Side-chain replacements in a minibinder for phenylacetate-CoA ligase

The target is phenylacetate-CoA ligase from Halobacteria, possibly a single domain of it.

Target sequence: MNAELALARRKFLATATIGSAAGVAGCTSPTARESGDGADDGRSALRAGKRRVMLFGSTHLQHTDDGDGGNVFAVDPGDVLREDRQRELADLAGRLAEWEPERIAVEWPSAEQEALDDAYASYRDGDLGSLPERLDPTNEIVQIGFRLADQLDHEPPAAVDYPQDLTALLESEETPPSFESLLPDPADVAYPLPALEETIAEDQRLLDEGTLLEYHRHLNDPDRARWNDELLFAAALEGSDLGEYAATSLLTAWYQRNIRIATNLWNGVDGERILLVIGASHVPGLRHLLTVAPMFAPVSPLPYLE

Starting binder sequence: MSAGEFLFEFLNASLQVHIEKNKDDPEKRELARKFKDRMLARIGDPEMRAEIRALMRKYGLDE

This is the structural model for those sequences.
Amino acid sequence: MNAELALARRKFLATATIGSAAGVAGCTSPTARESGDGADDGRSALRAGKRRVMLFGSTHLQHTDDGDGGNVFAVDPGDVLREDRQRELADLAGRLAEWEPERIAVEWPSAEQEALDDAYASYRDGDLGSLPERLDPTNEIVQIGFRLADQLDHEPPAAVDYPQDLTALLESEETPPSFESLLPDPADVAYPLPALEETIAEDQRLLDEGTLLEYHRHLNDPDRARWNDELLFAAALEGSDLGEYAATSLLTAWYQRNIRIATNLWNGVDGERILLVIGASHVPGLRHLLTVAPMFAPVSPLPYLE
Amino acid sequence: MSAGEFLFEFLNASLQVHIEKNKDDPEKRELARKFKDRMLARIGDPEMRAEIRALMRKYGLDE
């Protein structure tokens, strides 16, 4: 052990000590005073100016369906433009509108806001034939996001997504993933993946047999939403080993995207009540991030989906 | 995006990185073909299947 390593450690400890003293004085005052103040009303007043974000988990309603079965990763939503589905989507949007969101945000790349604005203008004009292929009339951004924004007479929804280059991210890892570990034989794993095929089959049954309101209530149920994280965490951690992080880059990438979505919600969306339409798989991670970020308060859609 | 779709994107990117880093190792290239076959056995979606096949074609592993 050389003197340079010992010196670096001492500098780190000195910095932490100074930061702790200053931070403790600033941080303890509000928390200590609030613990005895009376409940939710006190917390609400102290949180004045927090942005409330309703995390509405959606499914992909725009689906190019060339085949039946064999797809373990997605449901087939069928024809959402048929009359009964349109009534169900109108009911869903009307229920969500009762929360009175001030702005709608959607899972669309923030760098492509102008394209989203143009599509929304065409939607409001009734010109569904001019919608771009990635936002055709069946897309959930159109069927839920644009429908809500139009019903509330809002400006175009805010685009808050940040798609990643997963290849570039994986190329930067010192140890590339061993893809054998990412899809191991089920007999060889200590903690097996959640039952993906059974979960997707149940999602499909609910779509086929019920309403879109009932389906979205299912997707936003805490246990069903948690399953999305369970899938990703089981896949990543079973594929990892001590000191090897390539397989857990799955989780790093997922959280990086969710952190960037939270960044865009803070910097790109005004208002005190924001309704975010986003793939349901994002909801558990975003709920955590928006819970711990002191400028946000996450809101469940479930009271409006009963 | 669904968790299943994100997992697919990650698997496909992982396959690509594996091929690029092991292009001079015949055993590792054959492993990539076997893994591609396992992916195609689980995936019925035509766009995802086309994406996997395009990747293998790009690296001369489509046989």

All structures and binding effects described here are computed, not measured.

What happens when the binder takes F10E and V17I together? The design ranks far lower than the start, which remains the running best. Binder F10 lay against target L170, L182, S249 and L250, and V17 against target T167 and E171. The variant has no reliable modelled placement. A charge among those leucines is probably costly, though this step cannot separate the two replacements.

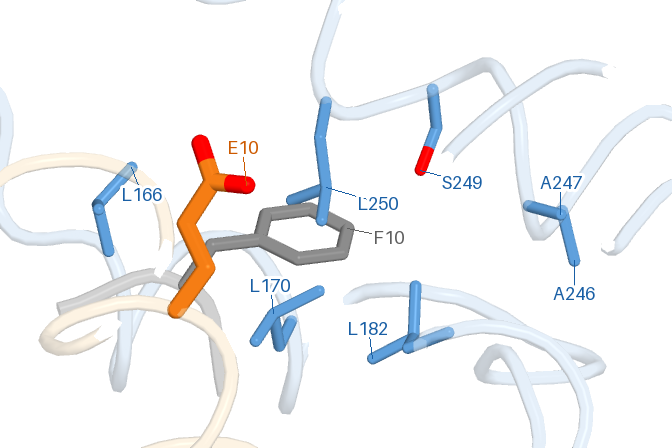
Binder F10E near target L170, L182 and L250, with the old side chain gray, the new one orange and target residues blue. The close-ups each come from a single predicted structure, whose polar contacts are dashed; the text follows the consensus of the predictions, so the two can differ.

How does the binder fare with H18L, K21I and G44T? It comes out behind in the prediction, and the start is retained. Binder H18 rested on target F179 and K21 on target P176, while the loop residue G44 only grazed the target. With no dependable model of the new complex, contacts cannot explain the decline.

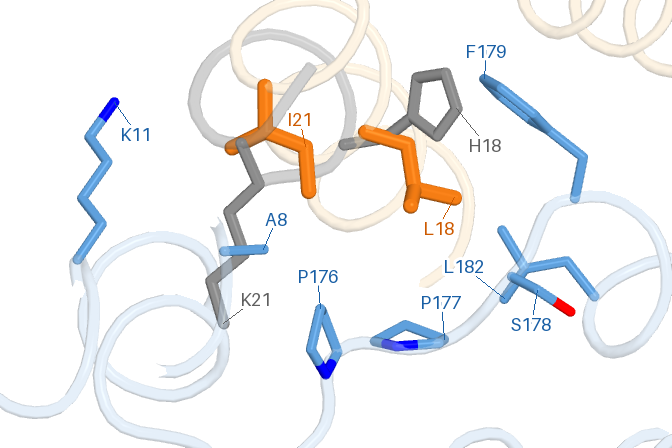
Binder H18L and K21I near target P176, P177 and F179.

What do S14M, F35H and R42F do? Together they are predicted to strengthen binding, and this design becomes the running best. In the binder's first helix, S14 hardly reached the target, whereas M14 lies against target L170, P177, S178, F179 and L182. In the second helix, F42 settles on target L183 and L193, where arginine had little contact, and H35 keeps target F179 but gives up L183. Covering more nonpolar surface plausibly helps, although no single replacement can take the credit.

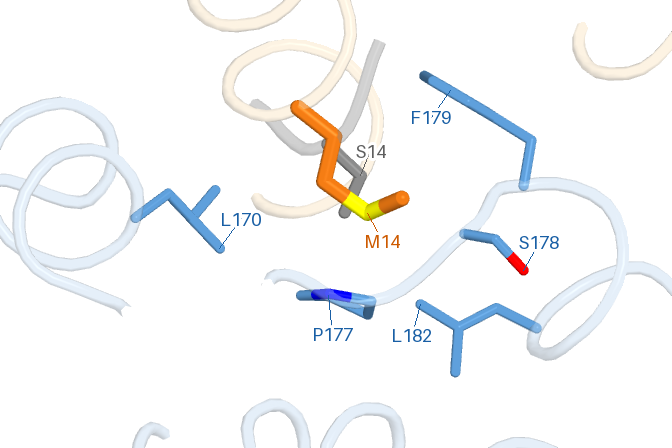
Binder S14M with target L170, P177, S178, F179 and L182.

Where do F6L, L15M and E47Y leave the design? Predicted binding is much weaker, so they are dropped. Binder F6 touched target L166, L250, A253 and W254. Leucine keeps L250 and W254 and picks up L232, but loses the others. Binder M15 meets target F179 as leucine did, and position 47 stays peripheral. Poorer filling of the pocket at position 6 is the likeliest cause, though it is not isolated.

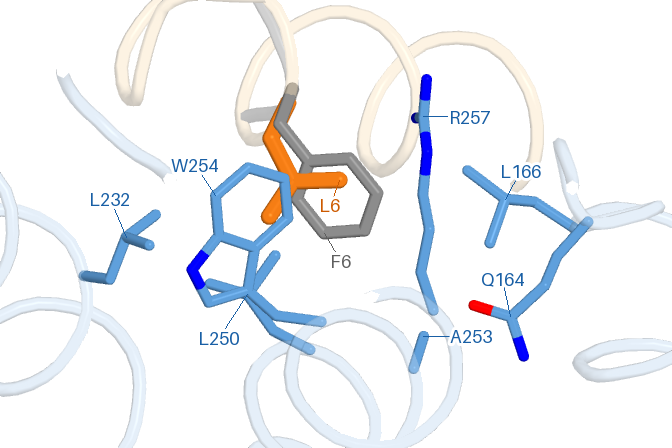
Binder F6L with target L166, L232, L250, A253 and W254.

What about F6I, L7N and P46I? This set ranks far lower and is discarded. It removes the binder's F6 ring and puts a polar amide where L7 met target L231 and L250, while P46 had scarcely any contact to lose. The model cannot place this variant with confidence, perhaps because neighbouring hydrophobic anchors are disturbed at once.

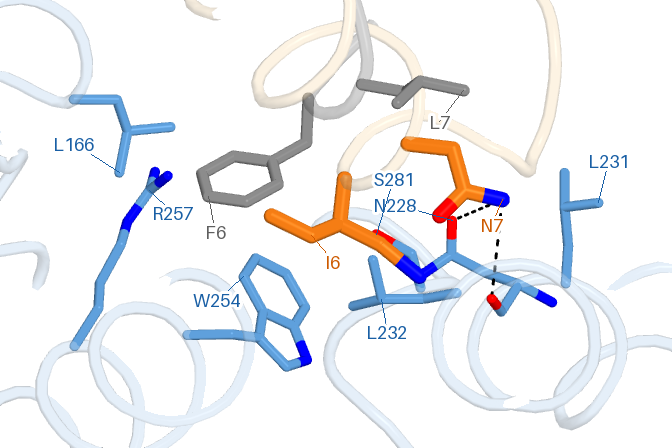
Binder F6I and L7N near target L166, L231, L232 and W254.

What does L7N do alone? It is predicted to be very harmful, again leaving no trustworthy placement, and the running best stands. Asparagine is close to leucine in size, but its amide needs hydrogen-bond partners that the side chains of target L231 and L250 cannot supply. This suggests that binder position 7 needs to be nonpolar.

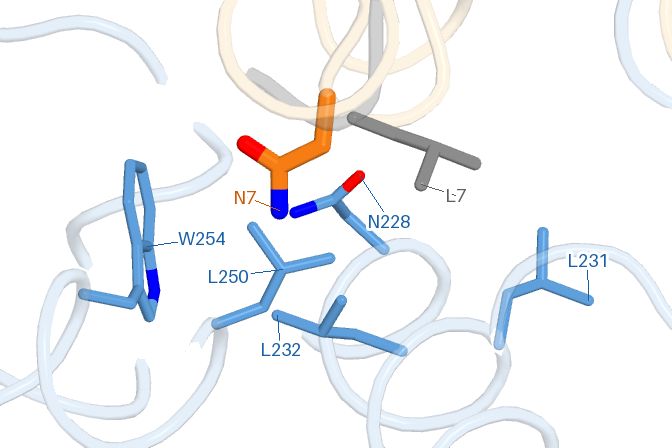
Binder L7N near target L231, L232 and L250.

How does V17F compare with the running best? It falls far behind in the prediction and is not kept. Binder V17 sat against target T167, L170 and E171. The ring retains L170 and E171 and reaches P176, but leaves T167. Binder A13 also loses T167, and binder K21 loses its hydrogen bond to the backbone of target E171. The bulk probably keeps this end of the helix from seating closely.

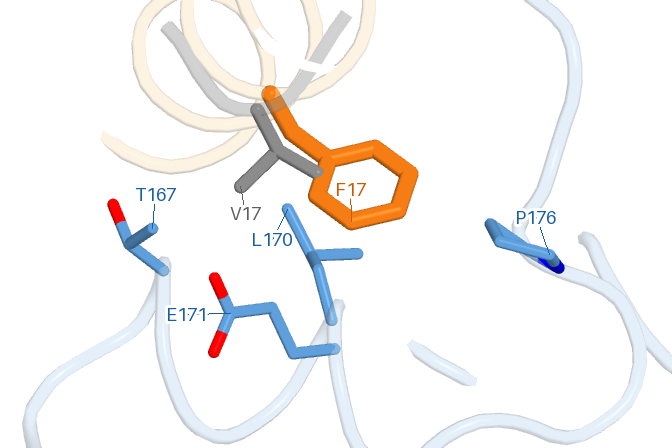
Binder V17F with target T167, L170, E171 and P176.

What follows from R38L and M39Y? The pair is predicted to weaken binding and is set aside. Binder R38 lay along target F179, E180 and L183 and hydrogen-bonded to the L183 backbone, which a leucine side chain cannot do. The binder shifts, leaving L38 only brushing target L5 and A8, and Y39 on target L183 where methionine met F179. A new salt bridge from binder R57 to target E180 apparently does not compensate.

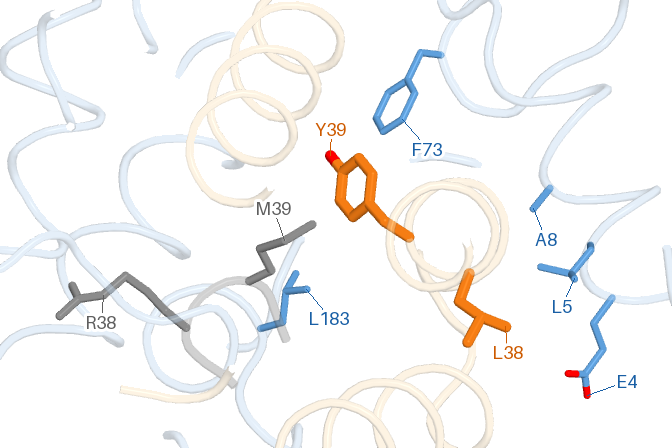
Binder R38L and M39Y with target L5, A8, F73 and L183, the old binder overlaid on the new pose.

What is the effect of A13E, Q16D and P46E? The design ranks much lower, with no credible docked arrangement, and the running best is unchanged. Binder A13 fitted against target L166 and T167, and Q16 against T167. Acids there may be hard to bury and could be repelled by target E171 nearby, but their separate effects are unknown.

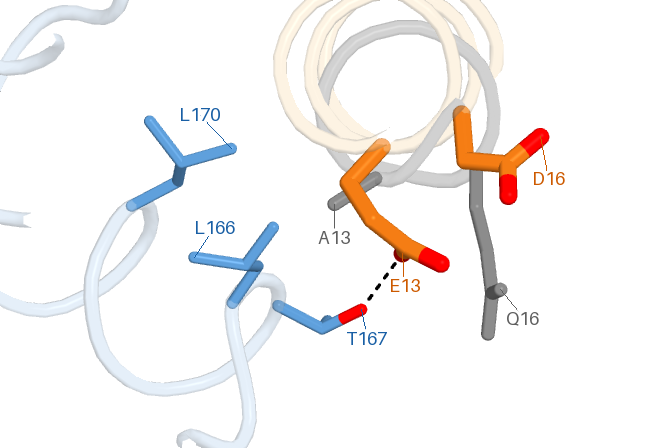
Binder A13E and Q16D near target L166, T167 and L170.

What does L7F bring? Predicted binding is stronger, and the replacement is carried forward. The ring keeps leucine's contacts with target L231 and L250 and adds L182, L183, L232 and A235. Binder K21 and I43 lose some contact elsewhere, yet the design gains overall. Taken with L7N, this points to a hydrophobic pocket that leucine only partly filled.

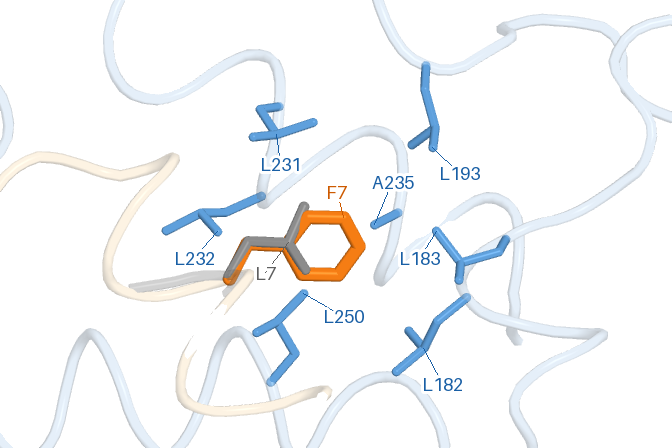
Binder L7F with target L182, L183, L231, L232, A235 and L250.

How do E5A and F10M play out? They come out behind the running best in the prediction and are not adopted. Alanine loses binder E5's hydrogen bond to target H60. Binder F10 spanned target L166, L170, P177, L182, S249, L250 and A253, of which methionine keeps only L170 and L250, and the binder moves. Either the lost bond or the less complete filling could be responsible.

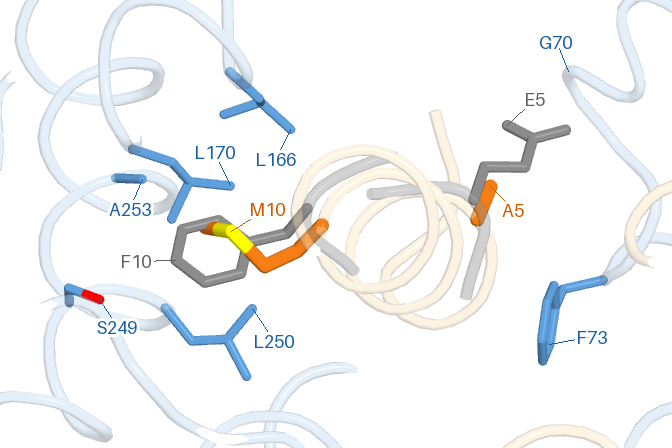
Binder E5A and F10M with target F73, L166, L170 and L250.

What comes of F6Y and F10H? The pair is predicted to weaken binding sharply, so both phenylalanines stay. No reliable placement emerges. Both binder positions remain aromatic, but a hydroxyl and ring nitrogens are added where the old rings met largely nonpolar target residues such as L166, L250 and A253. Ring shape alone seems insufficient, at least when both change.

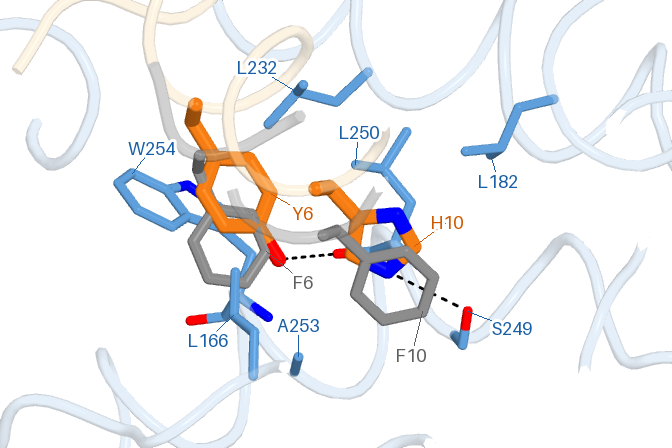
Binder F6Y and F10H near target L166, L182, L250, A253 and W254.

How does E47S affect the design? It is predicted to be harmless but no help, and the running best keeps E47. That glutamate, in the binder's third helix, only skimmed target T64, and serine makes no lasting contact. The position appears to contribute little.

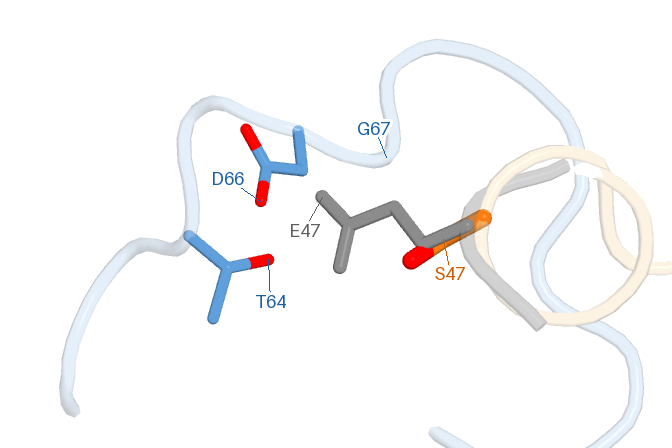
Binder E47S near target T64, D66 and G67.

What happens with A3E and P46K? The design ranks higher and becomes the running best. Binder E3 keeps alanine's contact with target L232 and its backbone hydrogen bond to S281. It adds contact with target D229 and L231, and hydrogen bonds to the backbone of E230, L231 and L232. A carboxylate suits backbone NH groups, which may outweigh the like charge of D229. Binder K46 rests against target D68, which proline did not, so either replacement may contribute.

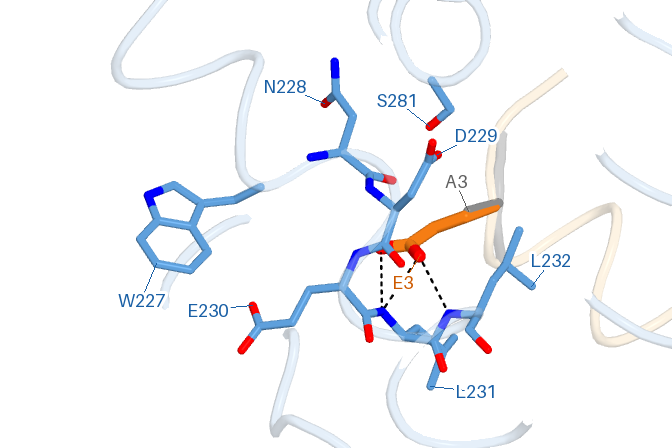
Binder A3E with target D229, E230, L231, L232 and S281.

The best design overall carries A3E, L7F, S14M, F35H, R42F and P46K. It ranks far higher than the start, and its interface is predicted with confidence.

Final binder sequence: MSEGEFFFEFLNAMLQVHIEKNKDDPEKRELARKHKDRMLAFIGDKEMRAEIRALMRKYGLDE

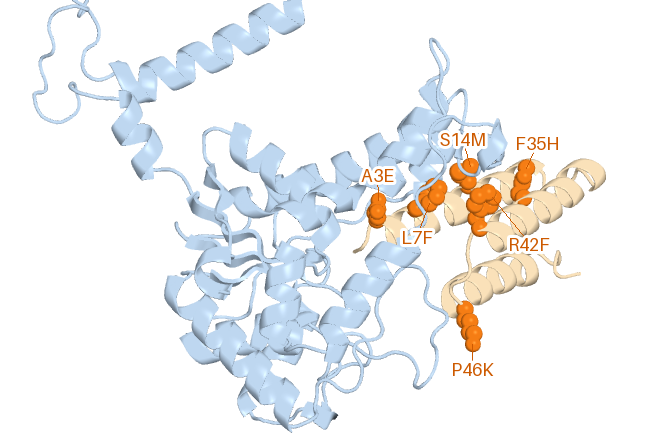
The whole final complex, with the target pale blue, the binder pale orange and side chains that differ from the start as orange spheres.

What does this target want from a binder? The predictions favor a hydrophobic face on the first helix, with phenylalanines at binder positions 6, 7 and 10 covering target L166, L170, L182, L231, L232, L250 and W254. The evidence is most direct at position 7, since 6 and 10 changed only alongside other positions. Binder M14 and F42 extend the nonpolar contact to target F179, L183 and L193, while small residues appear to suit 13 and 17. Polar side chains are favored where they have partners: binder E3 and R38 with the target backbone, E5 with target H60, and perhaps K46 near target D68. The predictions argue against polar or smaller side chains at 6, 7 and 10, a bulky ring at 17, and possibly acids at 13 and 16.